Biochemist: The target is RelE protein: MAWTIDYTDTAKTQLRKLDKQSAKRILDFMDERVSSRDDPRTTGKALTGPLGGLWRYRVGDFRVICDIQDGALRILVVQLGNRREAYR

The starting binder is a nanobody: QVQLQESGGGLVQPGGSLRLSCAASGFTIRDDGMSWVRQAPGEGREWVSGINPIRGNIDYADSVKGRFTIARDNVKNTLYLLMDSLKSDDTAVYYCAKINLLKYPNGIDAAESWGQGTQVTVSS

Computed backbone of the complex, before any changes:
Amino acid sequence: MAWTIDYTDTAKTQLRKLDKQSAKRILDFMDERVSSRDDPRTTGKALTGPLGGLWRYRVGDFRVICDIQDGALRILVVQLGNRREAYR
Amino acid sequence: QVQLQESGGGLVQPGGSLRLSCAASGFTIRDDGMSWVRQAPGEGREWVSGINPIRGNIDYADSVKGRFTIARDNVKNTLYLLMDSLKSDDTAVYYCAKINLLKYPNGIDAAESWGQGTQVTVSS
């Protein structure tokens, strides 16, 4: 059984706002998650706190927020972008 | 463009109930984190409740647990806050917010977009 990658409308919009090189880097990273047969949780970290239950990867300066759906073998990218957008 | 419009606020007596609505457009609320935040007069903003994208995991501030219920209607693209057993301390402008999960560690400051808010006043 192989993992699949899907992107929400929000994540697709965020990808389209990135320069082509950064978008490709993120897409290639996510594709490696499914092709390498690695457990998708071997890298990244769980989000905690009030909205916990999601998974975060770092790809250079970018964060990629995912819902890892074990039952469907599906990684759903929910949001992504530059972590420098974080505020106080 | 993302737009959020809160409604359903009003004047109620202590112990009363209200249902707040947040109509969303420009995005699919199922695919994003959503929350309710409130601001009392002269106070900072306080996170009230949130719902995670997709699976809809829910959490509440301790001050409202057991009294408030967050709900999401994906067909109407609308977020709700059902408020029961209201107290004077619940008096505030209530906002719904689309959450930028990239800013998650910052709590309330992680909100990406806000509506205009709806006033809830609880007075005897």

Where do they meet?

Structural biologist: On RelE's strands around L54, I65 and Q79, the loop holding P50 and L51, and helical residues including T10 and Y87. All structures and outcomes here are computed predictions, not measurements. Numbering is sequential along each chain, not by antibody convention, and mutations are always the binder's.

Biochemist: Should D31R with R55Y bind better or worse than the start, our first incumbent?

Structural biologist: In CDR1, D31 touches target T8; in CDR2, R55 salt-bridges target D67 and hydrogen-bonds the I68 backbone. The variant should bind worse. No reliable pose emerges, but tyrosine cannot keep that salt bridge, which may contribute.

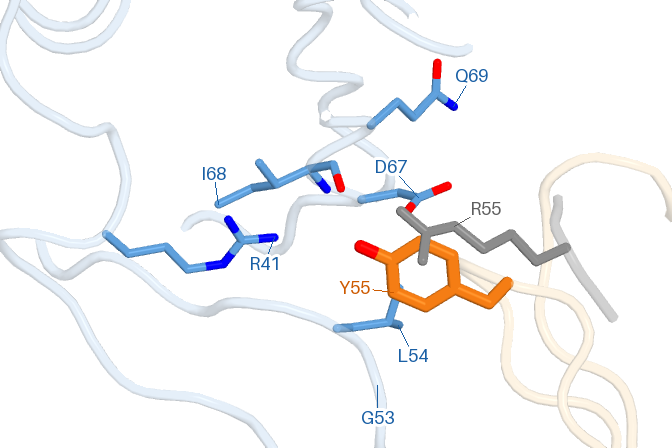
R55Y overlaid on the earlier pose near target D67 and I68, with old side chain gray, new orange and target blue. In every panel, a dashed line is a polar contact in that particular model; only those that persist from model to model count as bonds in the text.

Biochemist: Is D59F with K103V worth pursuing?

Structural biologist: CDR2's D59 rests on target P50, and CDR3's K103 on target A86 and Y87. Not for binding, which is predicted to stay level. Both replacements keep those contacts, suggesting neither charge is essential.

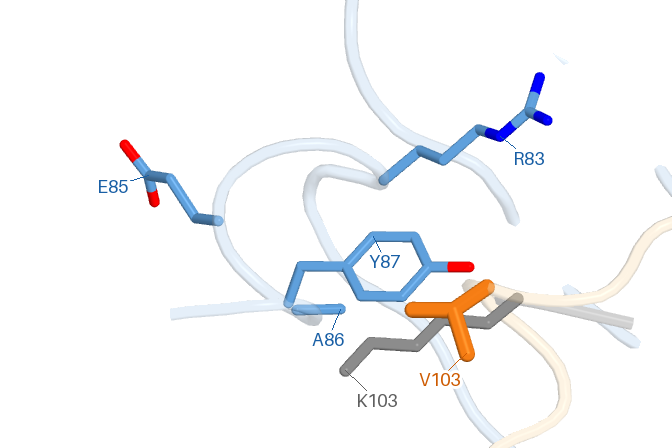
K103V beside target A86 and Y87.

Biochemist: Does I58T with N106L improve binding?

Structural biologist: Neither I58 in CDR2 nor N106 in CDR3 touches RelE consistently. Yes, a predicted improvement, and the new incumbent. The replacements also lack steady contacts, and shifts elsewhere don't explain the gain.

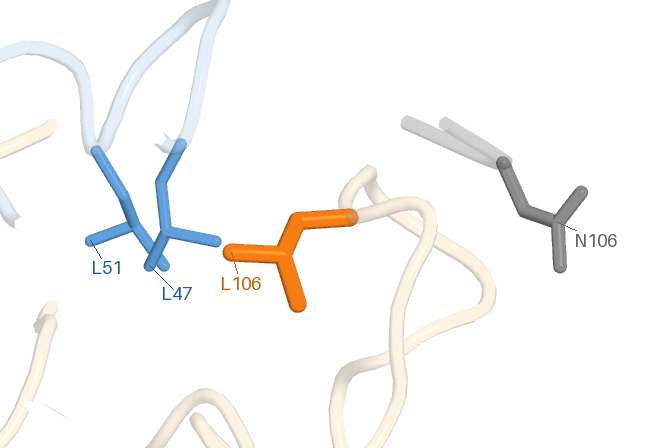
N106L near target L47 and L51, with the old binder overlaid on the new pose.

Biochemist: Is N100D with L101Q likely to gain or lose affinity?

Structural biologist: In CDR3, N100 grazes target Y87, while L101 nestles against target L51, I65 and Q79. Likely to lose a great deal. The pose is uncertain; a polar glutamine may suit that greasy patch poorly, though the new charge could also hurt.

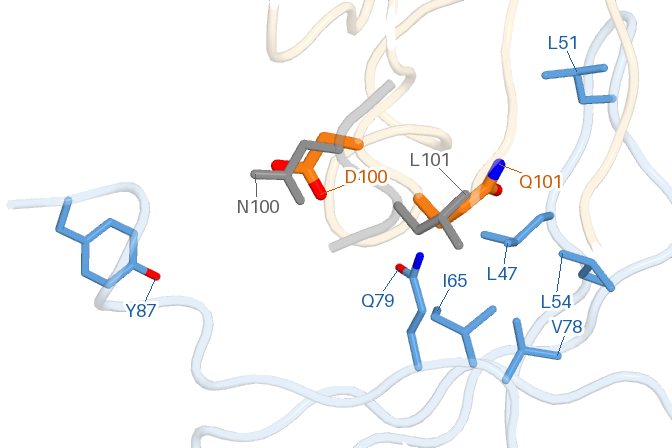
L101Q and N100D near target I65, Q79 and Y87.

Biochemist: How would binding shift with Y104T?

Structural biologist: This CDR3 tyrosine leans on target L47. Binding would probably not shift. Threonine hydrogen-bonds target R56 and binder L106 takes over the L47 contact, perhaps compensating. The incumbent stays.

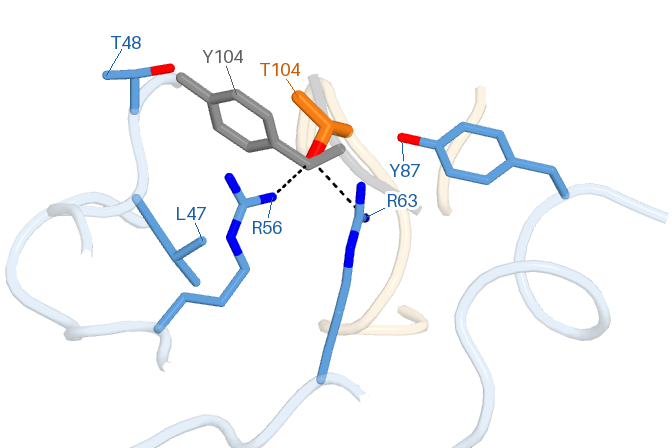
Y104T near target L47 and R56.

Biochemist: Should L101R with E112D bind better or worse than the incumbent?

Structural biologist: L101 occupies that greasy patch, and CDR3's E112 touches target Y87. It should bind far worse. There is no trustworthy pose; burying arginine's charge is a plausible cost, but this step doesn't isolate it.

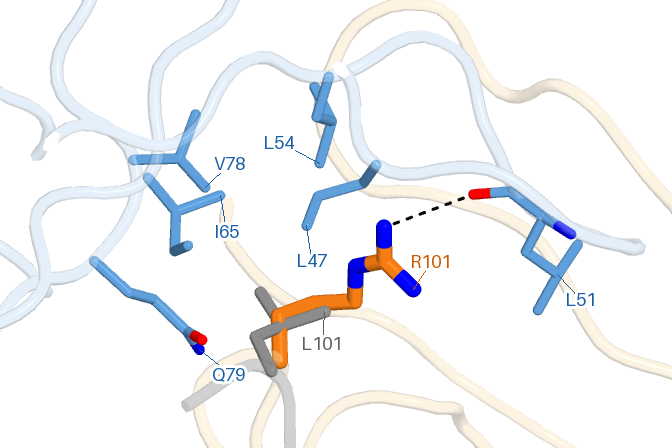
L101R among target L51, I65 and Q79.

Biochemist: Is F27Y with N100H worth pursuing?

Structural biologist: CDR1's F27 has no lasting target contact, and N100 only brushes target Y87. No, predicted binding is far worse. Without a dependable pose, contacts can't explain it; either residue might support loop shape.

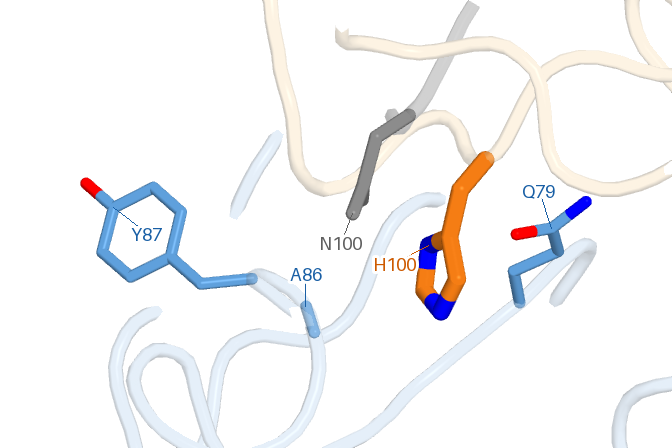
N100H near target Q79 and Y87.

Biochemist: Does D31E with D32T improve binding?

Structural biologist: In CDR1, D31 touches target T8 and hydrogen-bonds T10; its backbone and binder D32 both bond to target Q79. Yes, a computed improvement, so both carry forward. T32 keeps its bond, while E31 also reaches the backbone of target D9 and T10, despite D9's like charge. Longer reach or one fewer negative charge may help.

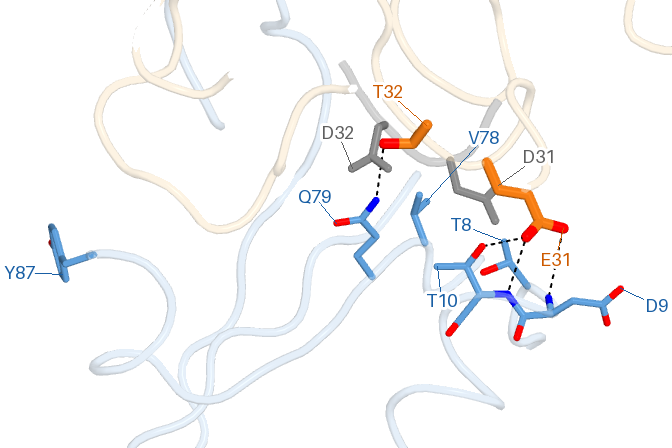
D31E and D32T beside target D9, T10 and Q79.

Biochemist: Is G50Y likely to gain or lose affinity?

Structural biologist: This CDR2 glycine makes no regular contact. Likely neither; affinity probably holds. Tyrosine lies against target P50 and L51, apparently adding little, and isn't kept.

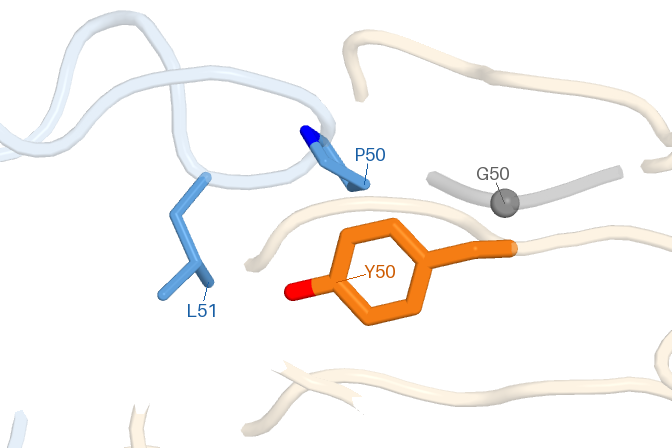
G50Y beside target P50 and L51.

Biochemist: How would binding shift with I54T and L102E?

Structural biologist: CDR2's I54 touches target L76. CDR3's L102 sits among target R63, I65, L80 and G81, its backbone bonding to R63. Binding would likely weaken sharply. No clear pose results, but both mutations sacrifice hydrophobic surface, and glutamate may be costly to bury.

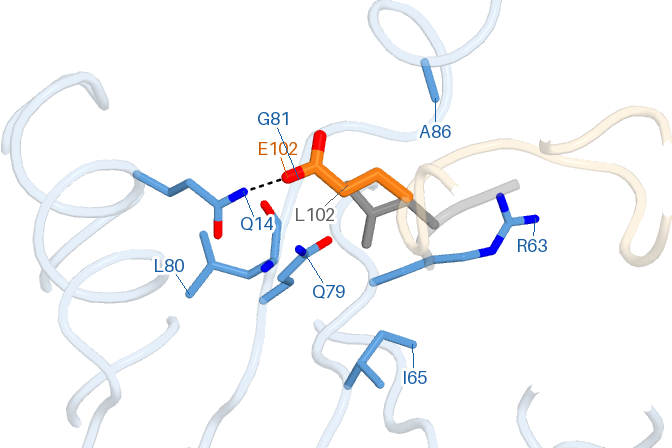
L102E among target R63, I65 and L80.

Biochemist: Should E31D with N52S bind better or worse?

Structural biologist: E31 engages target T8 through T10; CDR2's N52 hydrogen-bonds the backbone of target L51 and G52. It should bind worse. Both shorter side chains keep their packing but lose bonds to the target backbone, a likely cost.

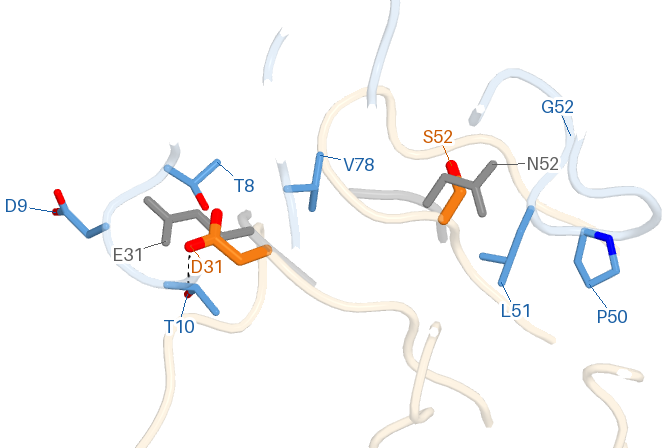
E31D and N52S near target T10, L51 and G52.

Biochemist: Is E31D with N52D worth pursuing?

Structural biologist: The same contacts are in play. No, it is predicted to bind far worse. Those bonds vanish again, and only position 52 differs from the previous step, so aspartate fares worse than serine, perhaps by pressing a charge against target L51.

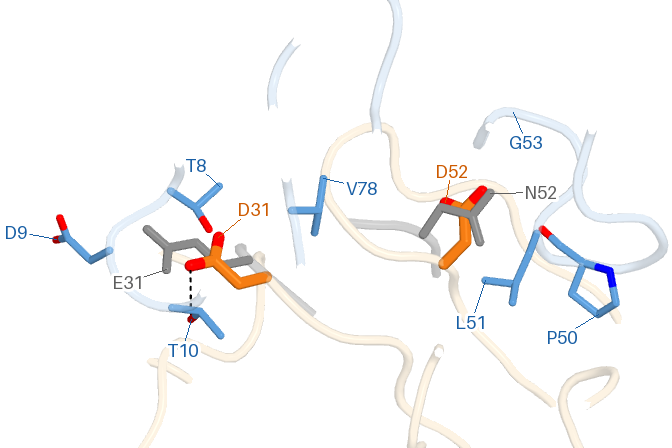
E31D and N52D near target T10 and L51.

Biochemist: Does P53A with I54W improve binding?

Structural biologist: In CDR2, P53 fits against target L54 and V78, and I54 against target L76. No, a predicted regression. Alanine scarcely reaches its partners, while tryptophan keeps target L76 and adds T8. Lost proline packing or excess bulk could be responsible.

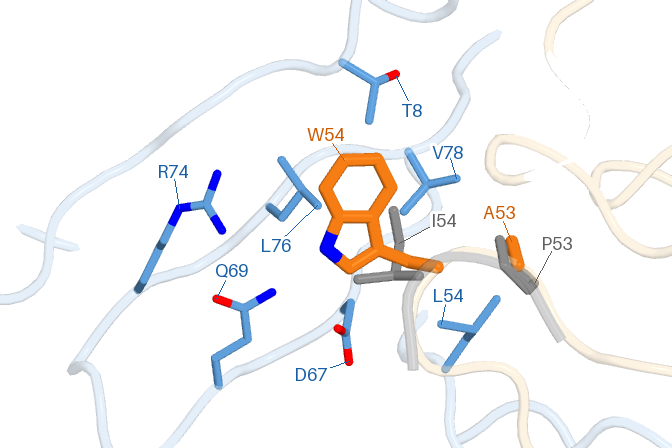
I54W and P53A near target L54, L76 and V78.

Biochemist: Is L106K likely to gain or lose affinity?

Structural biologist: In the incumbent, L106 touches target L51. Likely neither. Lysine finds no stable partner, suggesting leucine's contact contributes little. The incumbent stands.

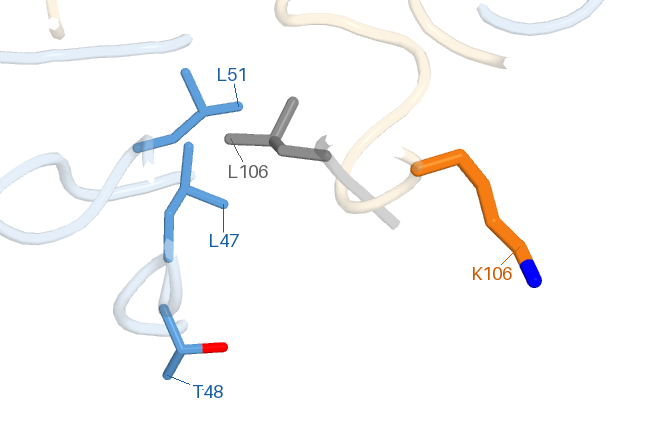
L106K near target L47 and L51.

Biochemist: How would binding shift with I51P and L106P?

Structural biologist: CDR2's I51 skims target L51, which binder L106 also touches. It would likely weaken greatly. Both prolines still reach that leucine, but binder E31, N52 and P53 each lose packing, suggesting distorted loops.

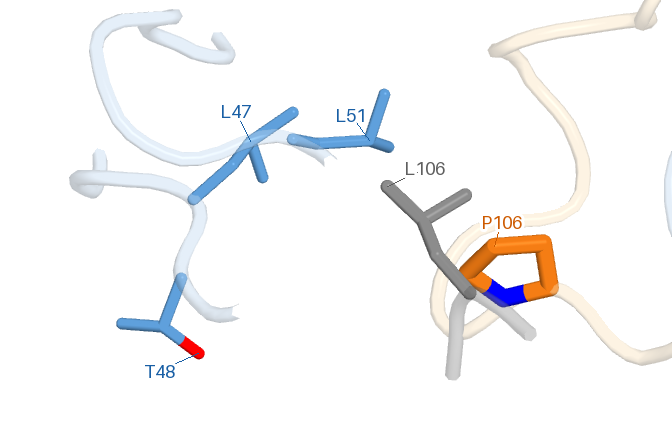
L106P near target L47 and L51.

Biochemist: Should I54Q with R55Y bind better or worse?

Structural biologist: I54 meets target L76, and R55 holds target D67 and I68. It should bind worse. Glutamine keeps its contact, while tyrosine bonds to target Q69 instead, probably a poor trade for the salt bridge. Binder L102 also loses its backbone bond.

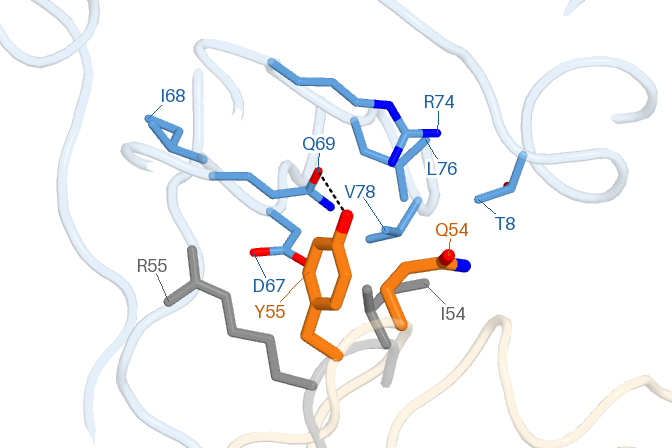
I54Q and R55Y near target D67, Q69 and L76.

Biochemist: Is P53V with Y104G worth pursuing?

Structural biologist: P53 lies against target L54 and V78; Y104 now only grazes target R56, R63 and Y87. No, modelled binding is worse. Valine retains the packing, while glycine loses touch. Both mutations might loosen their loops.

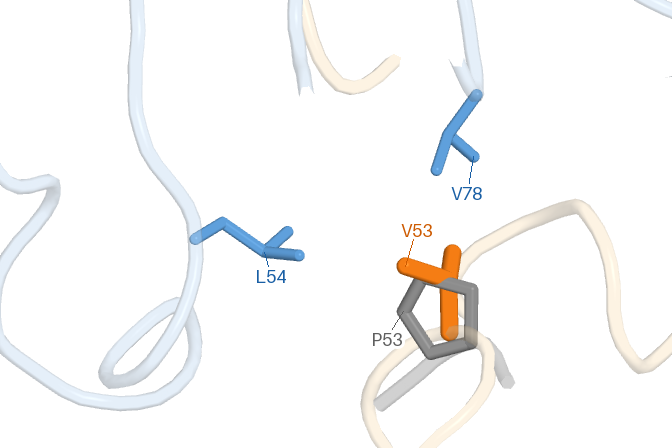
P53V beside target L54 and V78.

Biochemist: Does L106W improve binding?

Structural biologist: This CDR3 leucine reaches only target L51. Yes, an expected improvement, and it becomes the incumbent. Tryptophan spans target L47, L51 and L54, so its broad ring probably covers this hydrophobic surface more fully.

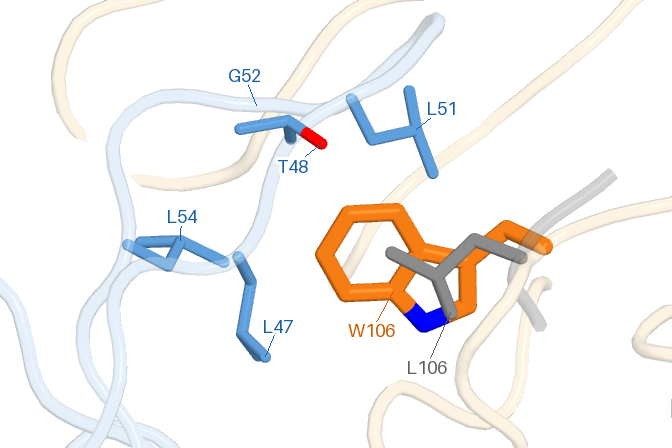
L106W beside target L47, L51 and L54.

Biochemist: Which design is best overall?

Structural biologist: The one carrying D31E, D32T, I58T and N106W: QVQLQESGGGLVQPGGSLRLSCAASGFTIRETGMSWVRQAPGEGREWVSGINPIRGNTDYADSVKGRFTIARDNVKNTLYLLMDSLKSDDTAVYYCAKINLLKYPWGIDAAESWGQGTQVTVSS

It is predicted to bind far better than the start, with moderate confidence in the interface.

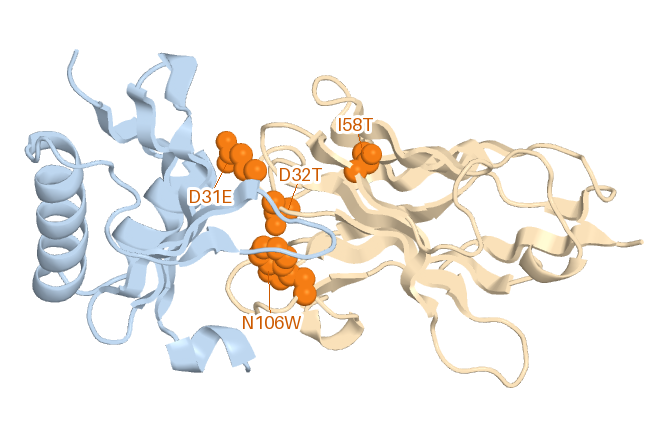
The final complex, target pale blue and binder pale orange, with side chains that differ from the start as orange spheres.

Biochemist: What does RelE want from a binder?

Structural biologist: The predictions favor a hydrophobic center: binder L101 and L102 around target I65, W106 across the target's leucines, and P53 and I54 against target V78 and L76 respectively. Around it, they favor polar side chains that reach their partners: E31 to target T10, T32 to target Q79, N52 to the target's G52 backbone, and R55 to target D67.

Binder positions 50, 59 and 103 look tolerant, and 104 accepts threonine. Although paired mutations blur individual blame, the predictions argue against polar or charged replacements at 101 and 102, aspartate at 52, replacing P53, R55 or N100, and adding prolines to the binding loops.